Q: The target is a Gilliamella HTH-type FeoC domain-containing transcriptional regulator: MQGDNLASFIIMLVTSIRDYVQLKGRTDLQDIARHFRIPNSATVQMLDFWIKKGCIQQLTIEDNQTACKLNQCKTCAGCNVYQQIVYVWLNK

The starting nanobody is: QLQLVESGGGLVQAGGSMRLSCAASRNTRFSHWGWHRQAPGKQRELVAKINDYGTRYADSVKGRFTISRDNTKNTVYLQMNSLKVEDTAVYYCAAISDYNDAFYWGQGTQVTVSS

The predicted pose of the binder on its target:
């Protein structure tokens, strides 16, 4: 058993991320990473724990034209290749 | 700076009722409210949540607890009926600000259900 403060901090952070996604229901990777002030890669790893537990689902929003539709971007090359990672709480 | 303050906790007999309140110290709009609880030796769990689309409850409290809110008072409520000893816990409110998605927790209020 590890008794150090790093393990306790990581457990608390992973649990706090779950609570945030559960309360919000649906949120994207950028929102979670910004709120908890952690890198995207670490955020994905922590969320993978809850995905494996079956309480959070990761979705990729393909071909999202939201920016193209809202701001009428004439060269929506970024929109055409843009993918956004979204996390959804599974009600179980 | 912004604080969520719970009130209404205490001691109640099994089968009794209790109403918890949680008020924000500043006037702002919250998109999500939740009540959580943590019993001794257990992890914190979501008991009820409310947003613009509706309410949801943990299976262990469905039909007994009701979450509601008053947006004019920046307050969320938890009506707890038919209380059981298993409902004994520290109850925390949580909220997510509509403006910047800031996540707030209250300090908690003890609810003790005696048999």
């Amino acid at each position: 058993m590890q008794g150090d403060n790093l393990a306790s901090f990581i457990i608390m952070l992973v649990t706090s991320i779950r609570d945030y996604v559960q309360l919000k229901g649906r949120t994207d990777l950028q929102d979670i990473a910004r709120h908890f002030r952690i890198p995207n890669s670490a955020t994905v790893q922590m969320l993978d724990f809850w995905i494996k537990k079956g309480c959070i689902q990761q979705l990729t929003i393909e071909d999202n034209q939201t920016a193209c539709k809202l701001n009428q971007c004439k060269t929506c090359a970024g929109c055409n290749v843009y993918q956004q990672i979204v996390y959804v709480w599974l009600n179980k | 700076q912004l604080q969520l303050v719970e009130s209404g906790g205490g001691l109640v007999q099994a089968g009794g009722s209790m109403r918890l309140s949680c008020a924000a110290s500043r006037n702002t709009r919250f998109s999500h409210w939740g009540w959580h609880r943590q019993a001794p030796g257990k992890q914190r769990e979501l008991v009820a949540k409310i947003n613009d689309y509706g309410t949801r409850y943990a299976d262990s409290v469905k039909g007994r607890f009701t979450i509601s809110r008053d947006n004019t008072k920046n307050t969320v409520y938890l009506q707890m009926n038919s209380l059981k000893v298993e409902d004994t816990a520290v109850y925390y409110c949580a909220a997510i600000s509509d403006y910047n998605d800031a996540f707030y927790w209250g300090q908690g209020t003890q609810v003790t259900v005696s048999s």

Where do they meet?

A: All structures and outcomes here are computed, with no experimental check. The site is largely helical. Numbering each chain sequentially, nanobody Ile96 and Phe103 in CDR3 cover target Tyr20 and Leu23, while framework Arg44 pairs with target Asp19. Mutations are always in the nanobody, and the contact partners named are the target's.

Q: Lys49 hydrogen-bonds to Gln22's backbone, Arg56 to Asn91, and Asp101 pairs with Lys24. Does Lys49Asp/Arg56Thr/Asp101Ala gain affinity?

A: No, predicted affinity drops sharply, with no reliable pose. Disrupting these polar links together may be too costly, so the start remains our baseline.

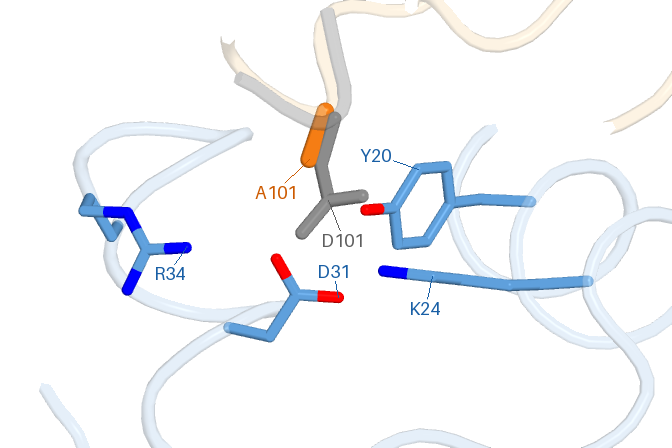
Asp101Ala (old side chain gray, new orange) is overlaid near target Lys24 and Asp31 (blue). The close-ups each come from a single predicted structure, whose polar contacts are dashed; only those that persist from model to model count as bonds in the text.

Q: Ile96Leu/Asp101Gly/Ala102Asp/Phe103Tyr alters the residues facing Tyr20, Leu23, Lys24 and His35. I need something at least as good as the baseline. Does it qualify?

A: No, it is predicted to fall far short. Its placement is uncertain; reshaping both central hydrophobic residues may spoil the fit.

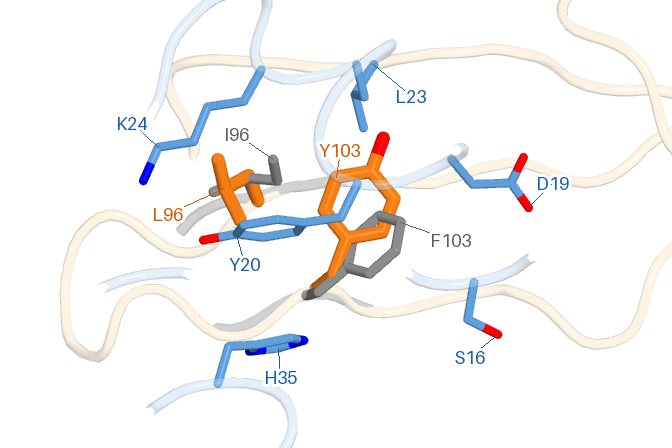
Phe103Tyr and Ile96Leu are overlaid near target Tyr20 and Leu23.

Q: How does His32Val/Tyr99Asp/Asp101Leu/Ala102Gly fare? His32 touches Leu23 and Lys24, Tyr99 has no steady partner, Asp101 pairs with Lys24 near Asp31, and Ala102 grazes His35.

A: It fares better in the prediction and becomes the baseline. Val32 keeps Leu23, Asp99 and Leu101 brush Arg34, and nanobody Asn100 and Lys49 gain hydrogen bonds to Lys24 and Leu23's backbone, respectively. These may offset the lost salt bridge, though no mutation is isolated.

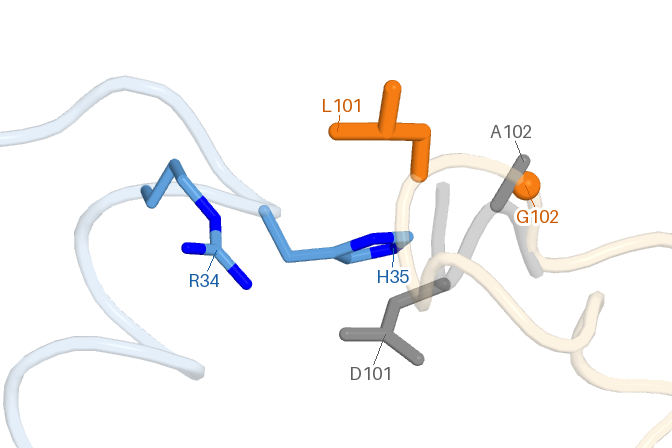
Asp101Leu and Ala102Gly appear by target Arg34 and His35, with the old binder overlaid.

Q: Lys49 and Asn100 make those bonds, Leu101 brushes Arg34, and Phe103 covers Tyr20. Does Lys49Tyr/Asn100Phe/Leu101Val/Phe103Ile raise affinity?

A: No, modelled affinity falls steeply, without a dependable pose. Bulky rings probably cannot reproduce the lysine and asparagine bonds.

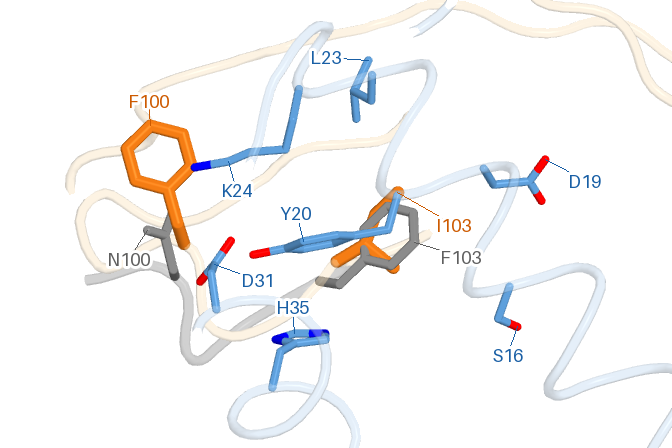
Asn100Phe and Phe103Ile are overlaid near target Tyr20, Lys24 and His35.

Q: Lys49Arg/Ile96Leu/Leu101Lys changes contacts with Gln22, Leu23 and Arg34. Does it clear the bar?

A: No, the prediction puts it far below, with docking unresolved. Even conservative swaps alter shape, and Lys101 might repel Arg34.

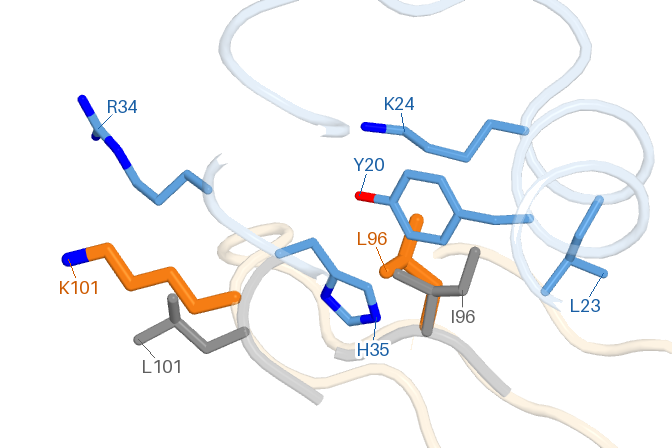
Ile96Leu and Leu101Lys appear with target Leu23 and Arg34.

Q: Ile96 covers Tyr20, Leu23 and Lys24, Asn100 bonds to Lys24, and Leu101 and Phe103 reach His35. How does Ile96Val/Asn100Arg/Leu101His/Phe103Tyr compare?

A: It is predicted to fare worse. His101 meets Arg34 and Tyr103 reaches Phe36, but Val96 keeps only Lys24, Arg100 has no stable partner, and nanobody Trp105 leaves Asp19. Valine may be too short to span the hydrophobic patch.

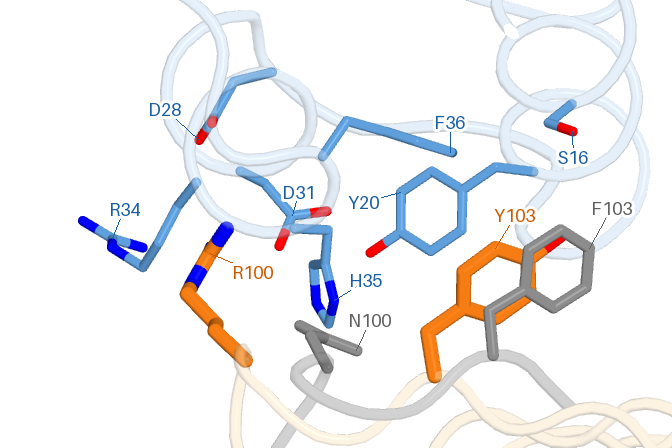
Phe103Tyr and Asn100Arg appear with target Tyr20, His35 and Phe36.

Q: Asn51 lacks a steady contact, Arg56 touches Asn91, Asn100 bonds to Lys24, and Leu101 grazes His35. Is Asn51Asp/Arg56Asn/Asn100Thr/Leu101Asp a gain?

A: No, predicted affinity is about unchanged, so the baseline stays. Thr100 disengages, but Asp101 forms a salt bridge with Lys24 and a backbone hydrogen bond with His35, apparently taking over its neighbour's role.

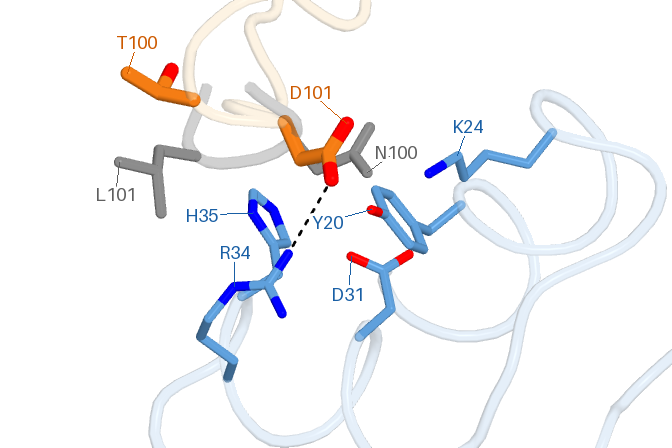
Leu101Asp and Asn100Thr appear with target Lys24, Asp31 and His35.

Q: Arg56Lys/Ala94Gly/Asp99Pro/Gly102Asn affects the Asn91 contact and light touches on Leu23, Arg34 and His35. Does it match the baseline?

A: No, it is computed to fall far short, with no trustworthy pose. Changes involving glycine and proline alter backbone freedom and may distort CDR3.

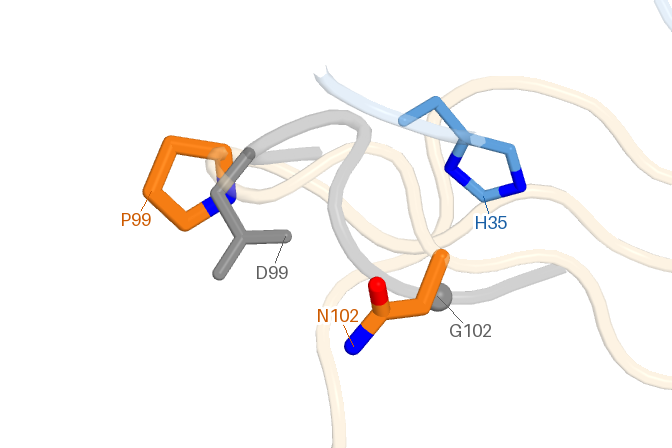
Asp99Pro and Gly102Asn are overlaid near target His35.

Q: How does Arg56Thr/Ala94Phe/Ile96Met/Phe103Trp fare? The old residues meet Asn91 and the patch around Tyr20 and Leu23.

A: Far worse in the model, which cannot place it securely. Larger side chains at 94 and 103 may crowd the interface.

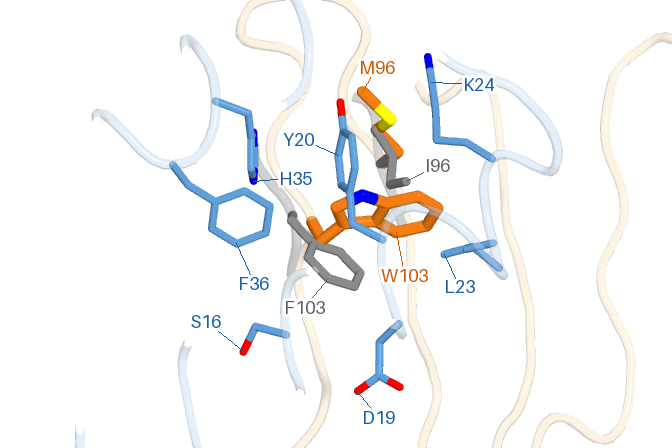
Phe103Trp and Ile96Met are overlaid near target Tyr20 and Leu23.

Q: Phe30 has no steady partner, Arg56 rests on Asn91, and Ala94 grazes Leu23. Does Phe30Pro/Arg56Asn/Ala94Asn gain affinity?

A: Yes, predicted affinity improves greatly, making this the baseline. The new residues' contacts don't explain it: only Asn94 even grazes the target. Elsewhere, nanobody Ile96 and Ser97 engage His35 and Asp98 pairs with Lys24, while Asn100 lets go. CDR3 may have settled into a better arrangement.

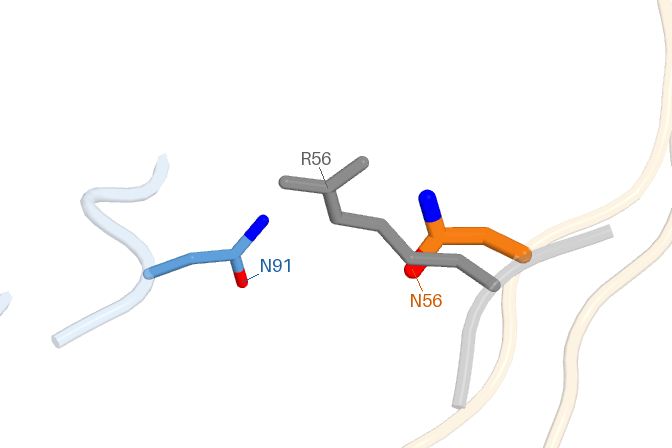
Arg56Asn appears with target Asn91.

Q: Ala95 grazes Leu23, Ser97 makes a backbone hydrogen bond with His35, Leu101 lies against Arg34 and His35, and Gly102 brushes His35. Does Ala95Val/Ser97Asp/Leu101Thr/Gly102Ser clear the bar?

A: No, it misses widely in the prediction, and no clear pose emerges. The loop's fit around target His35 may be disrupted.

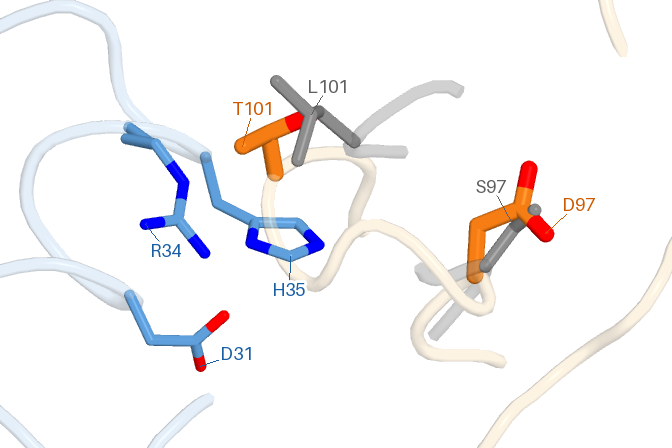
Leu101Thr and Ser97Asp are overlaid near target Arg34 and His35.

Q: Val32 and Ile96 share Leu23, while Leu101 and Gly102 face His35. How does Val32Trp/Ile96Leu/Leu101Ile/Gly102Ser do?

A: Far worse, as modelled, with its position unresolved. Tryptophan may be too bulky, and exchanging leucine and isoleucine moves a branch point that could matter for packing.

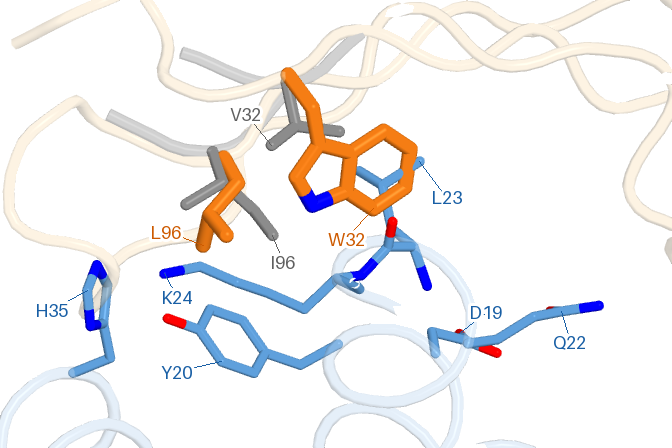
Ile96Leu and Val32Trp are overlaid near target Leu23 and Lys24.

Q: Lys49 bonds to the backbone of Gln22 and Leu23; Leu101 and Gly102 adjoin His35. Does Lys49Met/Leu101Tyr/Gly102Leu improve affinity?

A: No, expected affinity is much lower, with no credible pose. Methionine lacks lysine's hydrogen-bonding amine, which is one plausible cause.

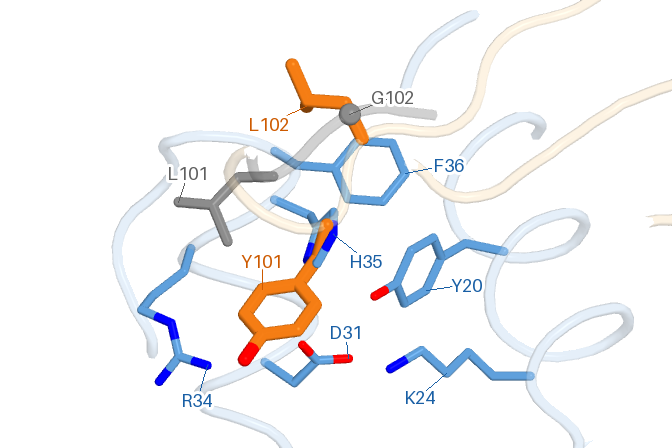
Leu101Tyr and Gly102Leu are overlaid near target Arg34 and His35.

Q: Ser97 and Leu101 hold His35, and Phe103 covers Asp19, Tyr20 and Phe36. Is Ser97Asp/Leu101Asn/Phe103Leu at least as good as the baseline?

A: No, it is predicted to be far poorer. Its docking is uncertain, but losing the ring at 103 and making 101 polar could reduce hydrophobic burial.

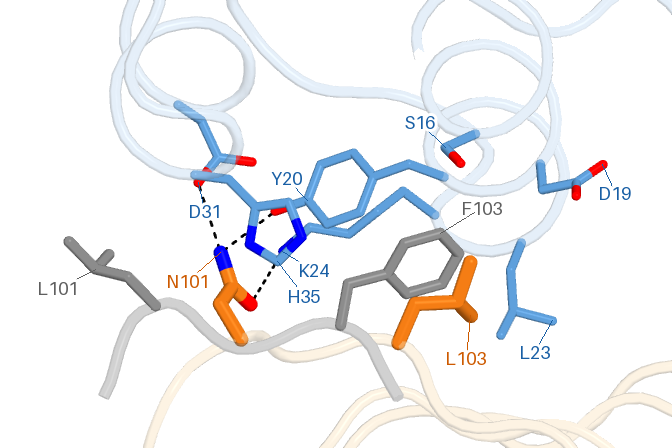
Phe103Leu and Leu101Asn appear with target Tyr20 and His35.

Q: Asn94Leu/Ile96His/Ser97Arg/Phe103Tyr replaces residues facing Leu23, His35 and Tyr20. How does it fare?

A: Much worse by prediction, without a settled pose. A polar histidine may suit the hydrophobic centre poorly.

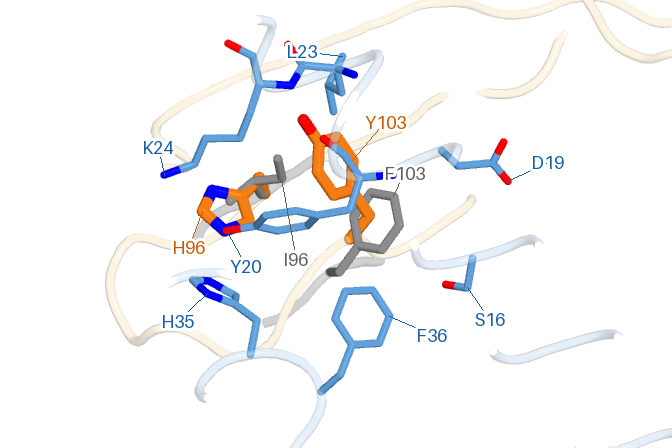
Phe103Tyr and Ile96His are overlaid near target Tyr20, Leu23 and His35.

Q: Asn51 has no stable partner, while Asn94 and Gly102 only skim Leu23 and His35. Does Asn51Asp/Asn94Ala/Gly102Ala gain affinity?

A: No, computed affinity falls sharply and the pose is unclear. Such slight contacts don't explain it. Asn51Asp appeared earlier in a neutral mutant, so perhaps 94 or 102 supports the loop's shape.

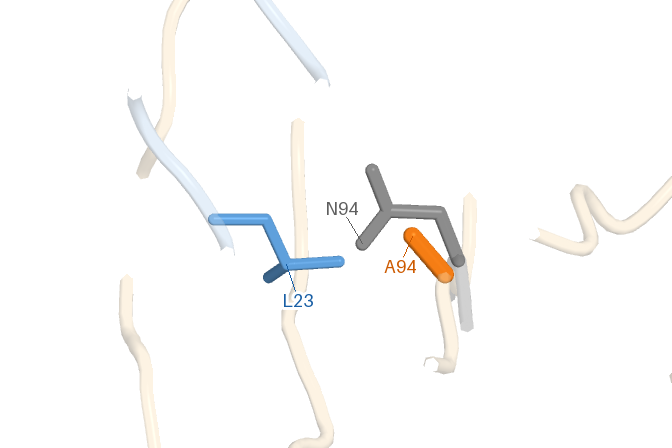
Asn94Ala appears with target Leu23.

Q: In Thr28Ile/Asn51Asp/Leu101Asn, only Leu101 starts with steady contacts, to Arg34 and His35. Does this mutant meet the bar?

A: No, it is modelled far below it. Asn101 touches His35 and makes a backbone hydrogen bond there, but nanobody Ile96 and Ser97 lose His35, and Lys49 loses its Gln22 bond. The local gain seems outweighed by losses elsewhere.

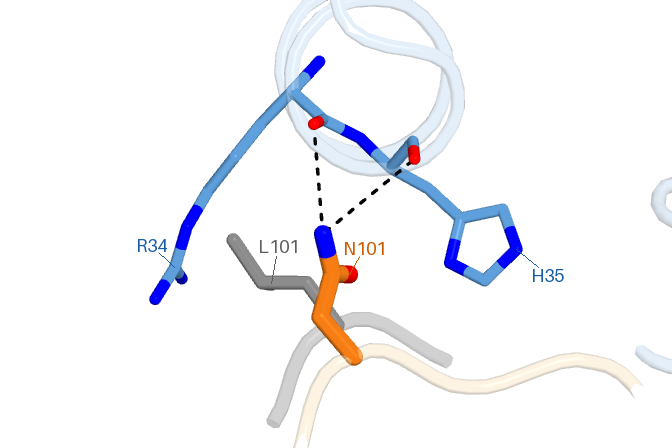
Leu101Asn appears with target Arg34 and His35.

Q: Asn94 skims Leu23, Leu101 meets Arg34 and His35, and Phe103 covers Asp19, Tyr20 and Phe36. How does Asn94Asp/Leu101Glu/Phe103Tyr compare?

A: It fares far worse in the prediction, and the pose shifts. Asp94 presses on Leu23, Glu101 merely brushes His35, and Tyr103 loses Asp19. Despite some new contacts, nanobody Ile96 and Ser97 release His35 and Asp98 releases Lys24, which probably costs more.

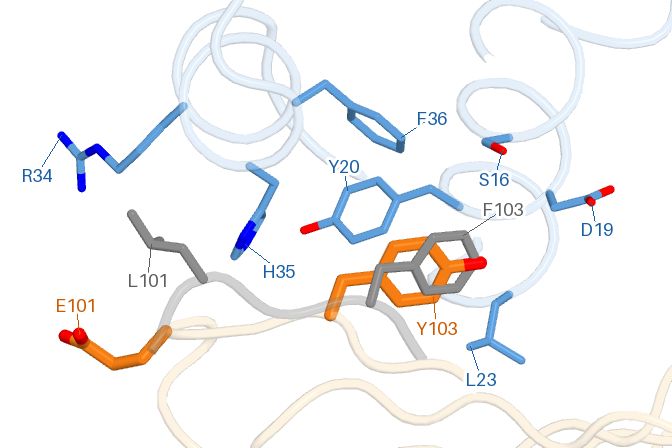
Phe103Tyr and Leu101Glu appear with target Tyr20, His35 and Phe36.

Q: Val32 and Asn94 face Leu23; Leu101 and Gly102 face His35. Does Val32Thr/Asn94Ala/Leu101Asp/Gly102Ala raise affinity?

A: No, predicted affinity is greatly reduced, with no reliable placement. Alanines at 94 and 102 again accompany a large loss, hinting at loop shape, though the other mutations may contribute.

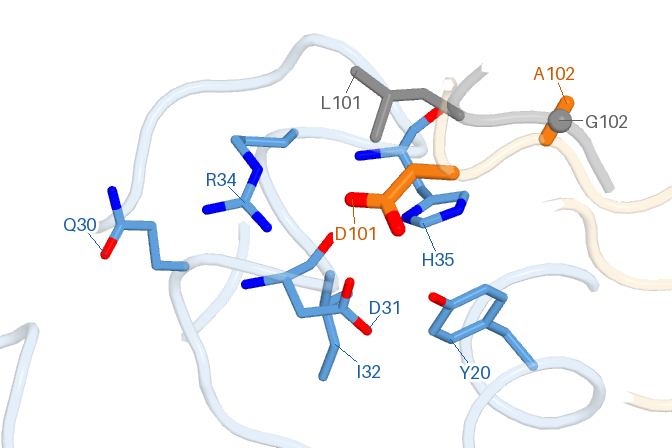
Leu101Asp and Gly102Ala are overlaid near target Asp31, Arg34 and His35.

Q: Which design comes out best?

A: The Phe30Pro/His32Val/Arg56Asn/Ala94Asn/Tyr99Asp/Asp101Leu/Ala102Gly mutant is predicted to be far better than the start, with moderate confidence in its interface: QLQLVESGGGLVQAGGSMRLSCAASRNTRPSVWGWHRQAPGKQRELVAKINDYGTNYADSVKGRFTISRDNTKNTVYLQMNSLKVEDTAVYYCNAISDDNLGFYWGQGTQVTVSS

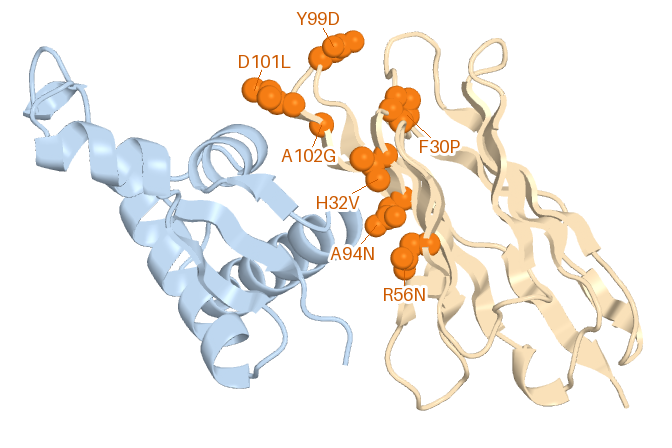
The final complex shows the target in pale blue, the binder in pale orange and the changed side chains as orange spheres.

Q: What does this target want from a binder?

A: The predictions favor a closely fitted hydrophobic centre: branched Ile96 against Tyr20, Leu23 and His35, aromatic Phe103 against Tyr20 and Phe36, compact Val32 on Leu23, and Leu101 along Arg34 and His35. Around it they favor polar anchors: Lys49 donating hydrogen bonds to the target backbone, Arg44 pairing with Asp19, Asp98 with Lys24, and Ser97 making a backbone bond with His35. Framework Leu46 and Trp105 add packing on Gln22 and Asp19.

They also favor keeping nanobody Asn94 and Gly102, despite their slight contacts. Avoid added bulk in the centre and even conservative replacements of Lys49, Ile96 or Phe103: every mutant changing one of those three is predicted to be worse, although each carries other mutations too.